# Editing a nanobody against an archaeal sulfur carrier

The starting design is a 115-residue nanobody set against the molybdopterin synthase sulfur carrier subunit from Euryarchaeota. All structures and changes in binding described here are computed, not measured.

Target sequence: MSVKIRFFARFRELLGTDVLATPAPGMTLSGLVKDVAGENKEGYDAIFDEQGAFREFVILMRNTKRVDTADAEKILVTDGDEVAVFPPVAGG

Starting nanobody: QLQLVESGGGLVQAGGSMRLSCAASRNITNYWVGWHRQAPGKQRELVAKIGERVILQADSVKGRFTISRDNTKNTVYLQMNSLKVEDTAVYYCAASGYPSSREYWGQGTQVTVSS

In silico complex, binder last:
């Protein structure tokens, strides 16, 4: 199983871009992003709070469609998925 | 506390192969362990890392590099095939627990790919 993960803007600077993941069976969308971001503490902390939830401003996309981050723990990744993670881009 | 020692770097011709090793001083089963590289004038970037549930790799090395782990030797390997001049960099082994854990880094090993 192969899933592409892309981080944008400052997340890209912390975590890189165009990451290919080979997750174990049963991996959730949130679990995958957590495992990938967990490589870099600053990147993880920019995306997740102390409870391990996505920070409110994080934009999560799956296959070009926005996903409510509250649902990400219930969504299983599938072969060929493309996942994108953005910070807020319009600050003002 | 956790020490990482890279080996296997050096000079290789384009199209060639090289295998890097990263030996850890303690059991690494519950760690993310992998490789980052930094070319002159560029930011350090992920090459590949192996965790308990996921293997990650940069798209630029897809099909050419393979990461593997031997937990009985506390060692992670990076097999690099079809090397390109663009792969020239200092390669660093790095490990971290999941999530918010301390990061551990090796001193780096130079890989130079000549045309």
């Amino acid at each position: 199983m192969s899933v592409k993960i892309r981080f944008f803007a400052r997340f890209r600077e912390l975590l890189g871009t165009d990451v290919l993941a080979t997750p174990a069976p049963g991996m959730t969308l949130s679990g995958l992003v957590k495992d990938v971001a967990g490589e870099n503490k600053e990147g993880y902390d920019a995306i997740f709070d102390e409870q391990g939830a996505f920070r409110e401003f994080v934009i999560l996309m799956r296959n070009t469609k926005r996903v409510d981050t509250a649902d990400a723990e219930k969504i299983l990744v599938t072969d060929g998925d493309e996942v994108a993670v953005f910070p807020p881009v319009a600050g003002g | 506390q956790l020490q990482l020692v890279e080996s296997g770097g050096g000079l290789v011709q384009a199209g060639g192969s090289m295998r890097l090793s990263c030996a850890a001083s303690r059991n690494i089963t519950n760690y993310w362990v992998g490789w980052h590289r930094q070319a002159p004038g560029k930011q350090r970037e992920l090459v590949a890392k192996i965790g308990e549930r996921v293997i990650l790799q940069a798209d630029s090395v897809k099909g050419r590099f393979t990461i593997s782990r031997d937990n009985t030797k506390n060692t992670v390997y990076l097999q690099m095939n079809s090397l390109k001049v663009e792969d020239t960099a200092v390669y660093y082994c790095a490990a971290s627990g999941y999530p918010s854990s301390r990061e551990y880094w090796g001193q780096g090993t130079q890989v130079t790919v000549s045309s």

Residues are numbered sequentially along each chain, not by an antibody scheme. The binder's CDR2 runs alongside a target strand, with Arg53, Ile55 and Gln57 making backbone hydrogen bonds to target Ala24, Thr22 and Leu20, respectively. Between them, binder Val54 and Leu56 rest against that strand and a neighboring helix.

Binder Arg53 forms a salt bridge with target Asp35, and binder Lys49 forms one with target Glu39. Trp32 in CDR1 and Tyr98 in CDR3 both touch target Asp35, while binder Pro99 meets target Tyr44. Each trial edits the best design so far, called the parent.

## Trial 1: I55L

The edit modeled here is I55L, and it appears to leave binding essentially unaffected. Leucine keeps the backbone hydrogen bond to target Thr22 and also leans against that residue, apparently to little benefit. The starting design remains the parent.

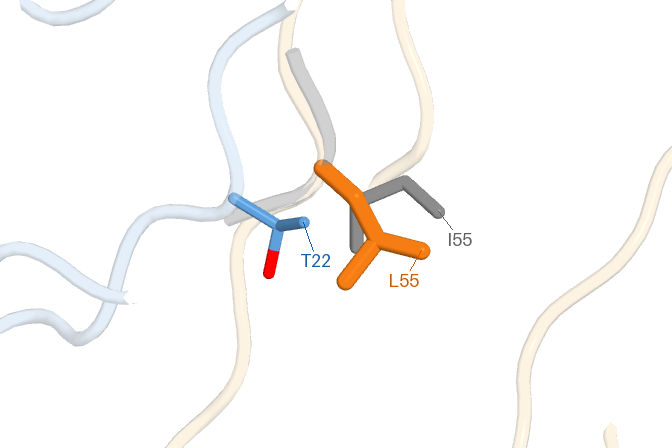
I55L beside target Thr22, with the old side chain in gray, the new one in orange and the target in blue. Only one of the repeated predictions is pictured each time, with dashes for its possible hydrogen bonds; the text follows the consensus of the predictions, so the two can differ.

## Trial 2: Q57N and P99W

It would seem that Q57N with P99W leaves predicted affinity about where it was. Binder Asn57 preserves the bond to target Leu20, which uses only backbone atoms. Binder Trp99 still touches target Tyr44 and adds contact and a backbone hydrogen bond with Gly38. These additions bring the pair no net gain, and neither edit is kept.

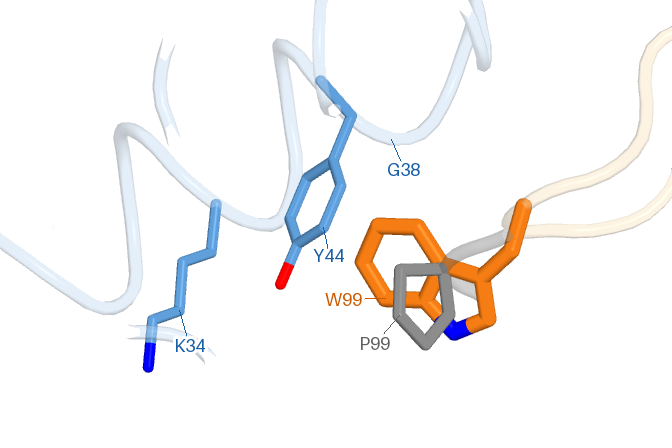
P99W with target Lys34, Gly38 and Tyr44.

## Trial 3: I55T and L56H

Should I55T and L56H be made together, recognition of the target is expected to deteriorate sharply. The variant cannot be placed reliably, so its contacts are unknown. In the parent, Leu56 lies against target Val19, Ala21 and Val36, a nonpolar patch that may suit histidine poorly. The effects of the two edits cannot be separated, and both are dropped.

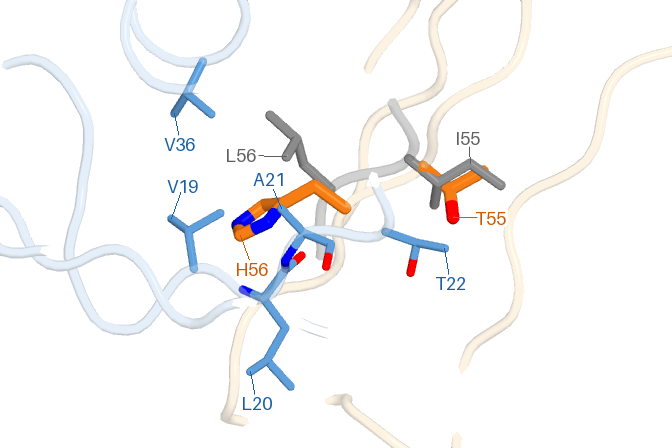
I55T and L56H, laid onto the parent's pose, with target Val19, Leu20, Ala21, Thr22 and Val36.

## Trial 4: Q57Y and S100G

With Q57Y and S100G, predicted target engagement is reduced relative to the parent. Beforehand, binder Gln57 bonds to the backbone of target Leu20, and binder Ser100 only grazes target Lys41. Afterward, no dependable arrangement emerges. Tyrosine's bulk or glycine's flexibility could be responsible, and the parent stands.

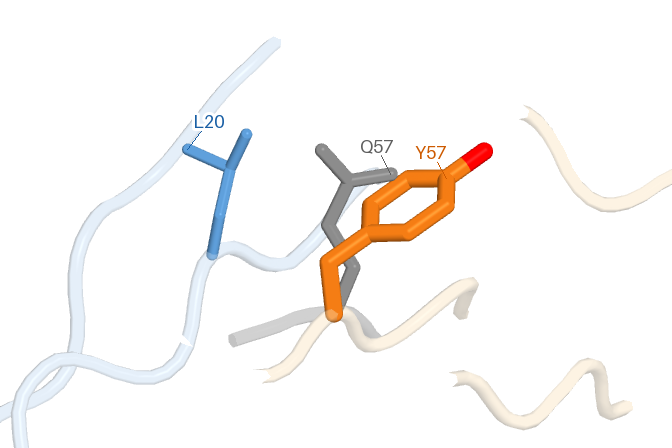
Q57Y beside target Leu20.

## Trial 5: P99V

For P99V, the model gives improved binding. Proline touches target Tyr44, whereas valine also reaches target Gly38 and Lys41 and makes a backbone hydrogen bond with Gly38. Next door, binder Tyr98 gains a hydrogen bond to the backbone of target Lys34.

Replacing proline supplies a backbone NH and relaxes the loop's geometry, which may help. Yet tryptophan makes the Gly38 bond in trial 2 without a net gain, so that bond may not be the whole explanation. P99V is carried forward.

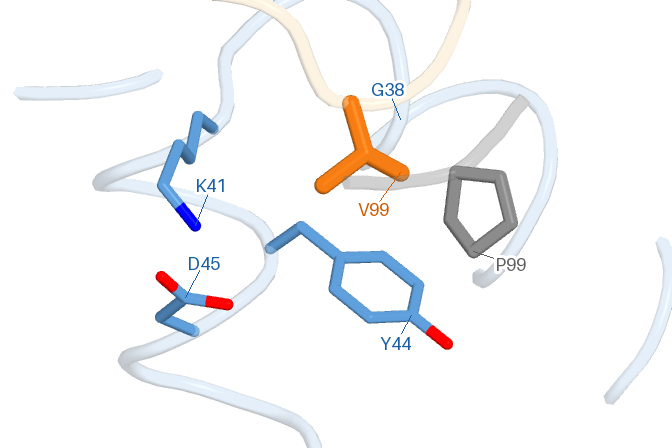
P99V among target Gly38, Lys41, Tyr44 and Asp45.

## Trial 6: V99Q

When V99Q is modeled, binding appears little changed. Glutamine retains the backbone bond to target Gly38 and the contact with Tyr44, but no longer presses against Gly38 or Lys41. This suggests that valine's extra contacts are dispensable. The parent keeps Val99.

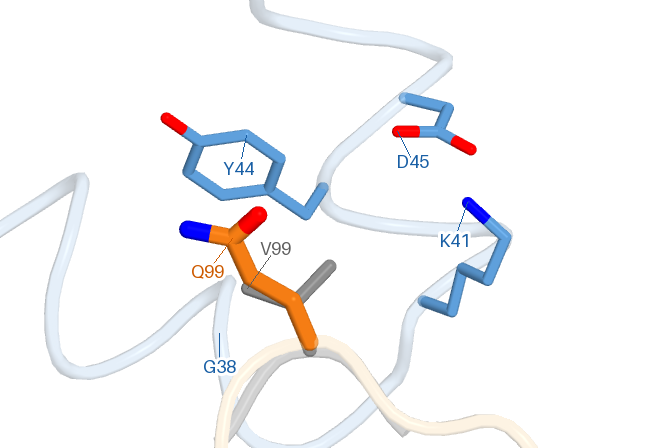
V99Q among target Gly38, Lys41, Tyr44 and Asp45.

## Trial 7: W32K

W32K would seem to leave predicted affinity lower. In the current parent, Trp32 rests on target Glu39. Lysine instead engages target Asp35 through a salt bridge and a hydrogen bond to its backbone.

Elsewhere, binder Leu56 gains contact with target Glu39, and binder Asp59 with target Asp18. However, binder Val54 loses target Leu32, and binder Tyr98 loses target Lys34. Those losses, along with the missing aromatic ring, may outweigh the new charge pair. The edit is not kept here.

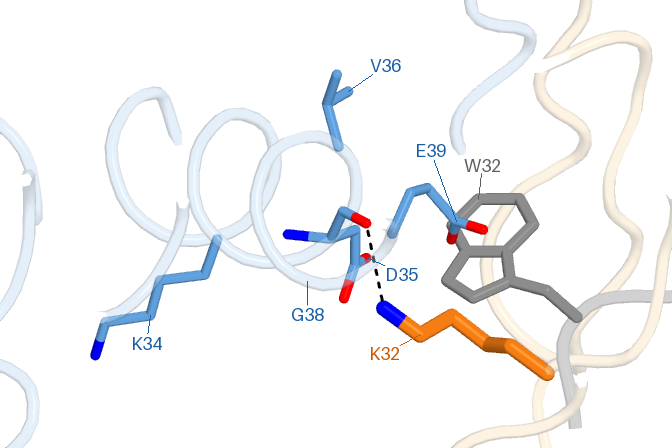
W32K with target Lys34, Asp35, Val36, Gly38 and Glu39.

## Trial 8: L56N

If L56N is made, recognition is predicted to deteriorate severely. Asparagine is close to leucine in size but polar, and the variant has no trustworthy placement. Target Val19, Ala21 and Val36 offer no side-chain partners for an amide. Together with trial 3, this suggests that the patch needs a hydrophobic partner. The parent retains Leu56.

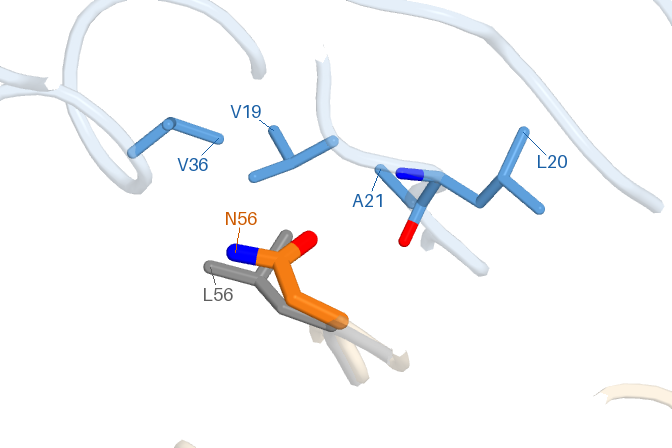
L56N, laid onto the parent's pose, with target Val19, Leu20, Ala21 and Val36.

## Trial 9: V54L

The computed effect of V54L is greatly reduced target engagement. Valine fits among target Ala21, Pro23, Leu32 and Asp35, while with leucine the binding mode becomes uncertain. Both residues are hydrophobic, so the likely difficulty is shape: leucine is longer and branches farther from the backbone. Val54 stays in the parent.

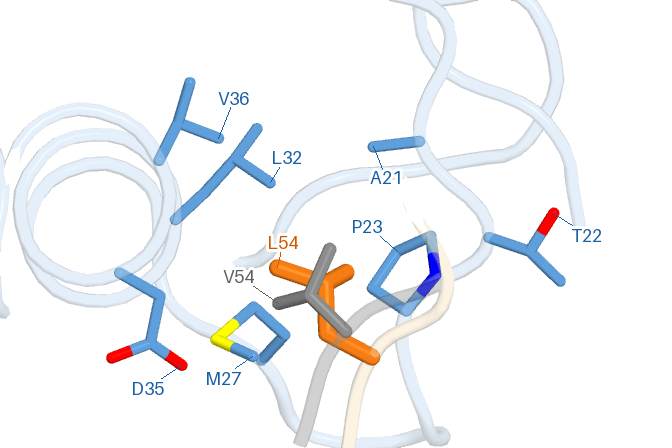
V54L surrounded by target residues including Ala21, Pro23, Leu32 and Asp35.

## Trial 10: W32K and S96N

For W32K with S96N, the model reports greatly improved binding. Binder Lys32 again bonds to the backbone of target Asp35, but its salt bridge now goes to Glu39. Where serine hardly reaches target Glu39, binder Asn96 hydrogen-bonds to it and to the backbone of Gly38.

The binder's framework joins in, with His36 bonding to target Glu39 and Leu46 touching target Val19 and Glu39. Contacts with target Leu32 and Lys34 are lost, as in trial 7.

Because W32K alone sets this same parent back, adding S96N makes the difference, plausibly by organizing polar groups around the glutamate. Whether S96N would help without the lysine is untested. Both edits enter the parent.

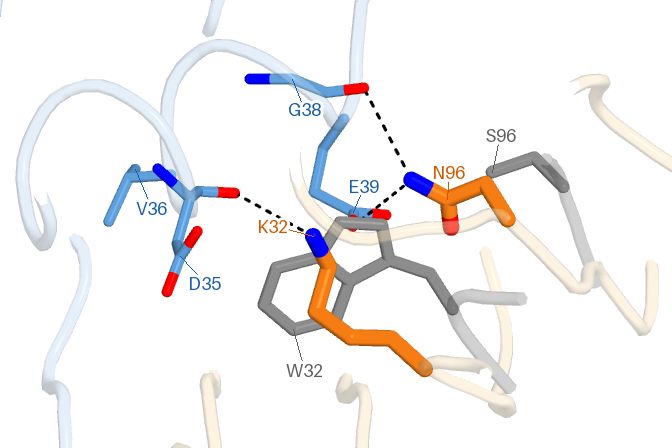
W32K and S96N with target Asp35, Val36, Gly38 and Glu39.

## Trial 11: E103L

The modeled edit is E103L, and it appears to enhance binding. Binder Glu103 only brushes target Gly38 and Lys41, whereas leucine settles against target Glu39, which binder Leu56 ceases to touch. The benefit may come from the new packing, from removing a negative charge near the target's glutamate, or from both. E103L is carried forward.

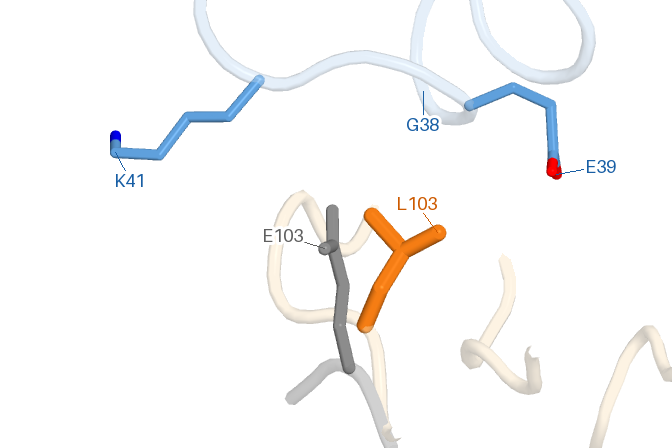
E103L with target Gly38, Glu39 and Lys41.

## Trial 12: V54W and S101N

It would seem that V54W with S101N leaves computed affinity far lower. In the parent, Val54 touches target Pro23 and Asp35, and binder Ser101 touches target Lys41. The variant finds no convincing fit. Crowding by tryptophan would agree with trial 9, although S101N may contribute. Neither edit is retained.

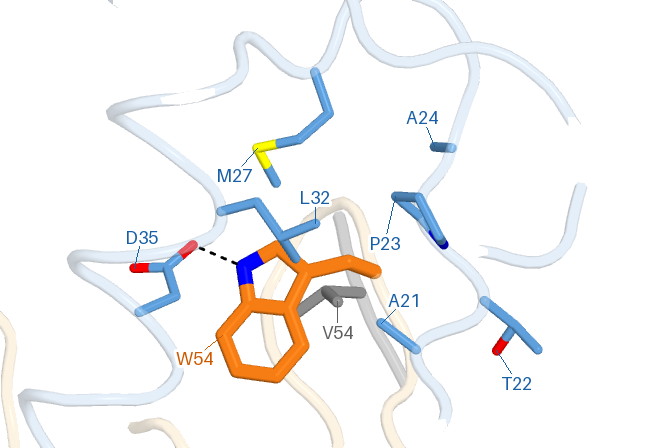
V54W amid target residues including Ala21, Pro23, Met27, Leu32 and Asp35.

## Trial 13: I55N

Should I55N be made, recognition is expected to continue much as before. The backbone bond to target Thr22 persists, and added contacts elsewhere, with target Asp35, Glu39 and Tyr44, bring no clear advantage. Since leucine and asparagine are both tolerated, binder position 55 probably contributes mainly through its backbone. The parent is unchanged.

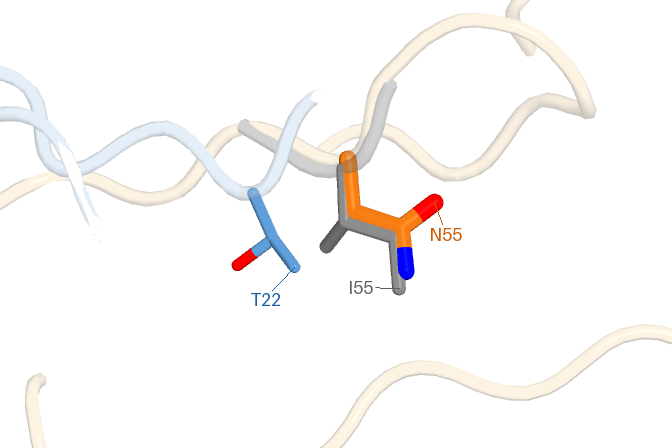
I55N beside target Thr22.

## Trial 14: Q57Y

With Q57Y alone, predicted engagement falls far below the parent's. The complex is too uncertain to show what becomes of the backbone bond to target Leu20. Asparagine is tolerated in trial 2, while both tyrosine variants fare poorly, so a large ring may disturb the strand pairing. The known contacts do not settle the cause, and the parent keeps Gln57.

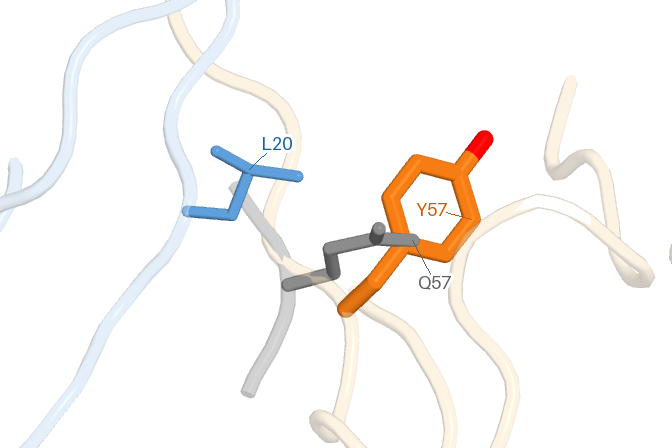
Q57Y next to target Leu20.

## Trial 15: N96V

The model's result for N96V is severely impaired binding, with no reliable geometry for the complex. Valine's side chain cannot reproduce asparagine's hydrogen bonds to target Glu39 and the Gly38 backbone. This supports the inference from trial 10 that those bonds matter, and Asn96 remains in the parent.

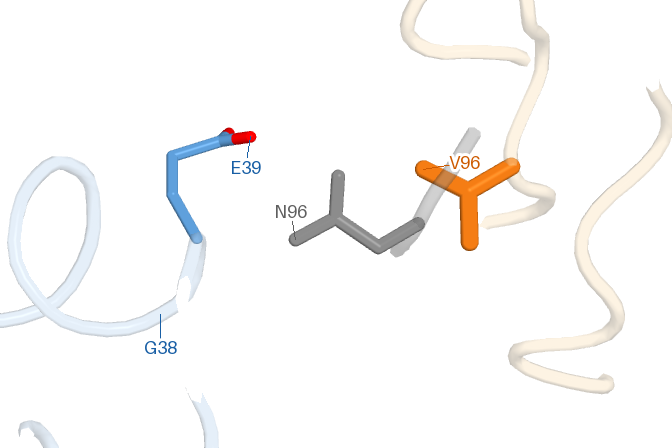
N96V with target Gly38 and Glu39.

## Trial 16: K49R

What is modeled here is K49R, and it appears to impair binding greatly. Arginine keeps the salt bridge to target Glu39 and adds one to Asp35. However, binder Lys32 loses its salt bridge to that glutamate, and binder His36 loses both its hydrogen bond and its packing there. The larger charged group probably displaces its neighbors, costing more than it adds. The edit is dropped.

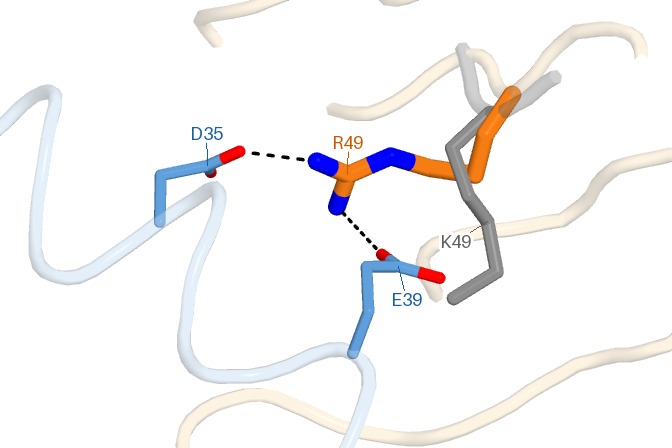
K49R with target Asp35 and Glu39.

## The final design

The best design overall comes from trial 11 and carries W32K, S96N, P99V and E103L. It is predicted to bind far better than the starting nanobody, and its interface is modeled with confidence.

Final nanobody: QLQLVESGGGLVQAGGSMRLSCAASRNITNYKVGWHRQAPGKQRELVAKIGERVILQADSVKGRFTISRDNTKNTVYLQMNSLKVEDTAVYYCAANGYVSSRLYWGQGTQVTVSS

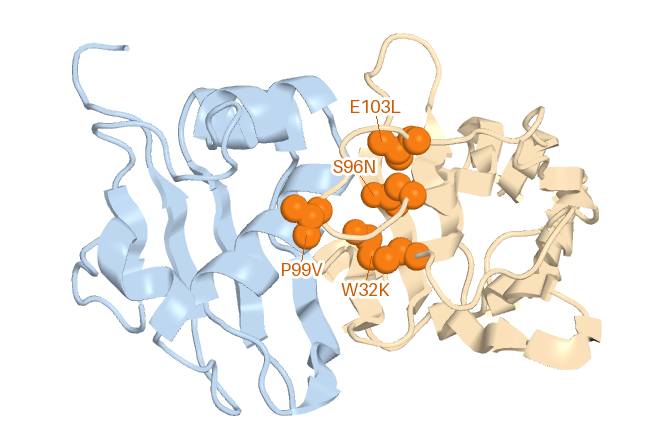
The whole final complex, with the target in pale blue, the binder in pale orange and the side chains changed from the start as orange spheres.

## What this target wants from a binder

The predictions favor a CDR2 whose backbone pairs with target Leu20, Thr22 and Ala24, supported by a compact valine at binder position 54 and a hydrophobic leucine at 56. Binder Arg53 adds a salt bridge to target Asp35, though no trial tests its importance.

They also favor surrounding target Glu39 with complementary binder side chains: lysines at 32 and 49 for charge, His36 and Asn96 for hydrogen bonds, and leucines at 46 and 103 for packing. Binder Lys32 is favored only in the company of Asn96. There is more freedom at binder position 55, and at 99, where valine improves on proline and glutamine does about as well as valine.

In the binder, the predictions argue against larger residues at 54, polar ones at 56, tyrosine at 57, valine at 96 and arginine at 49. Even an edit that conserves charge or hydrophobicity can be costly in these models, so each new contact should be weighed against what its neighbors lose.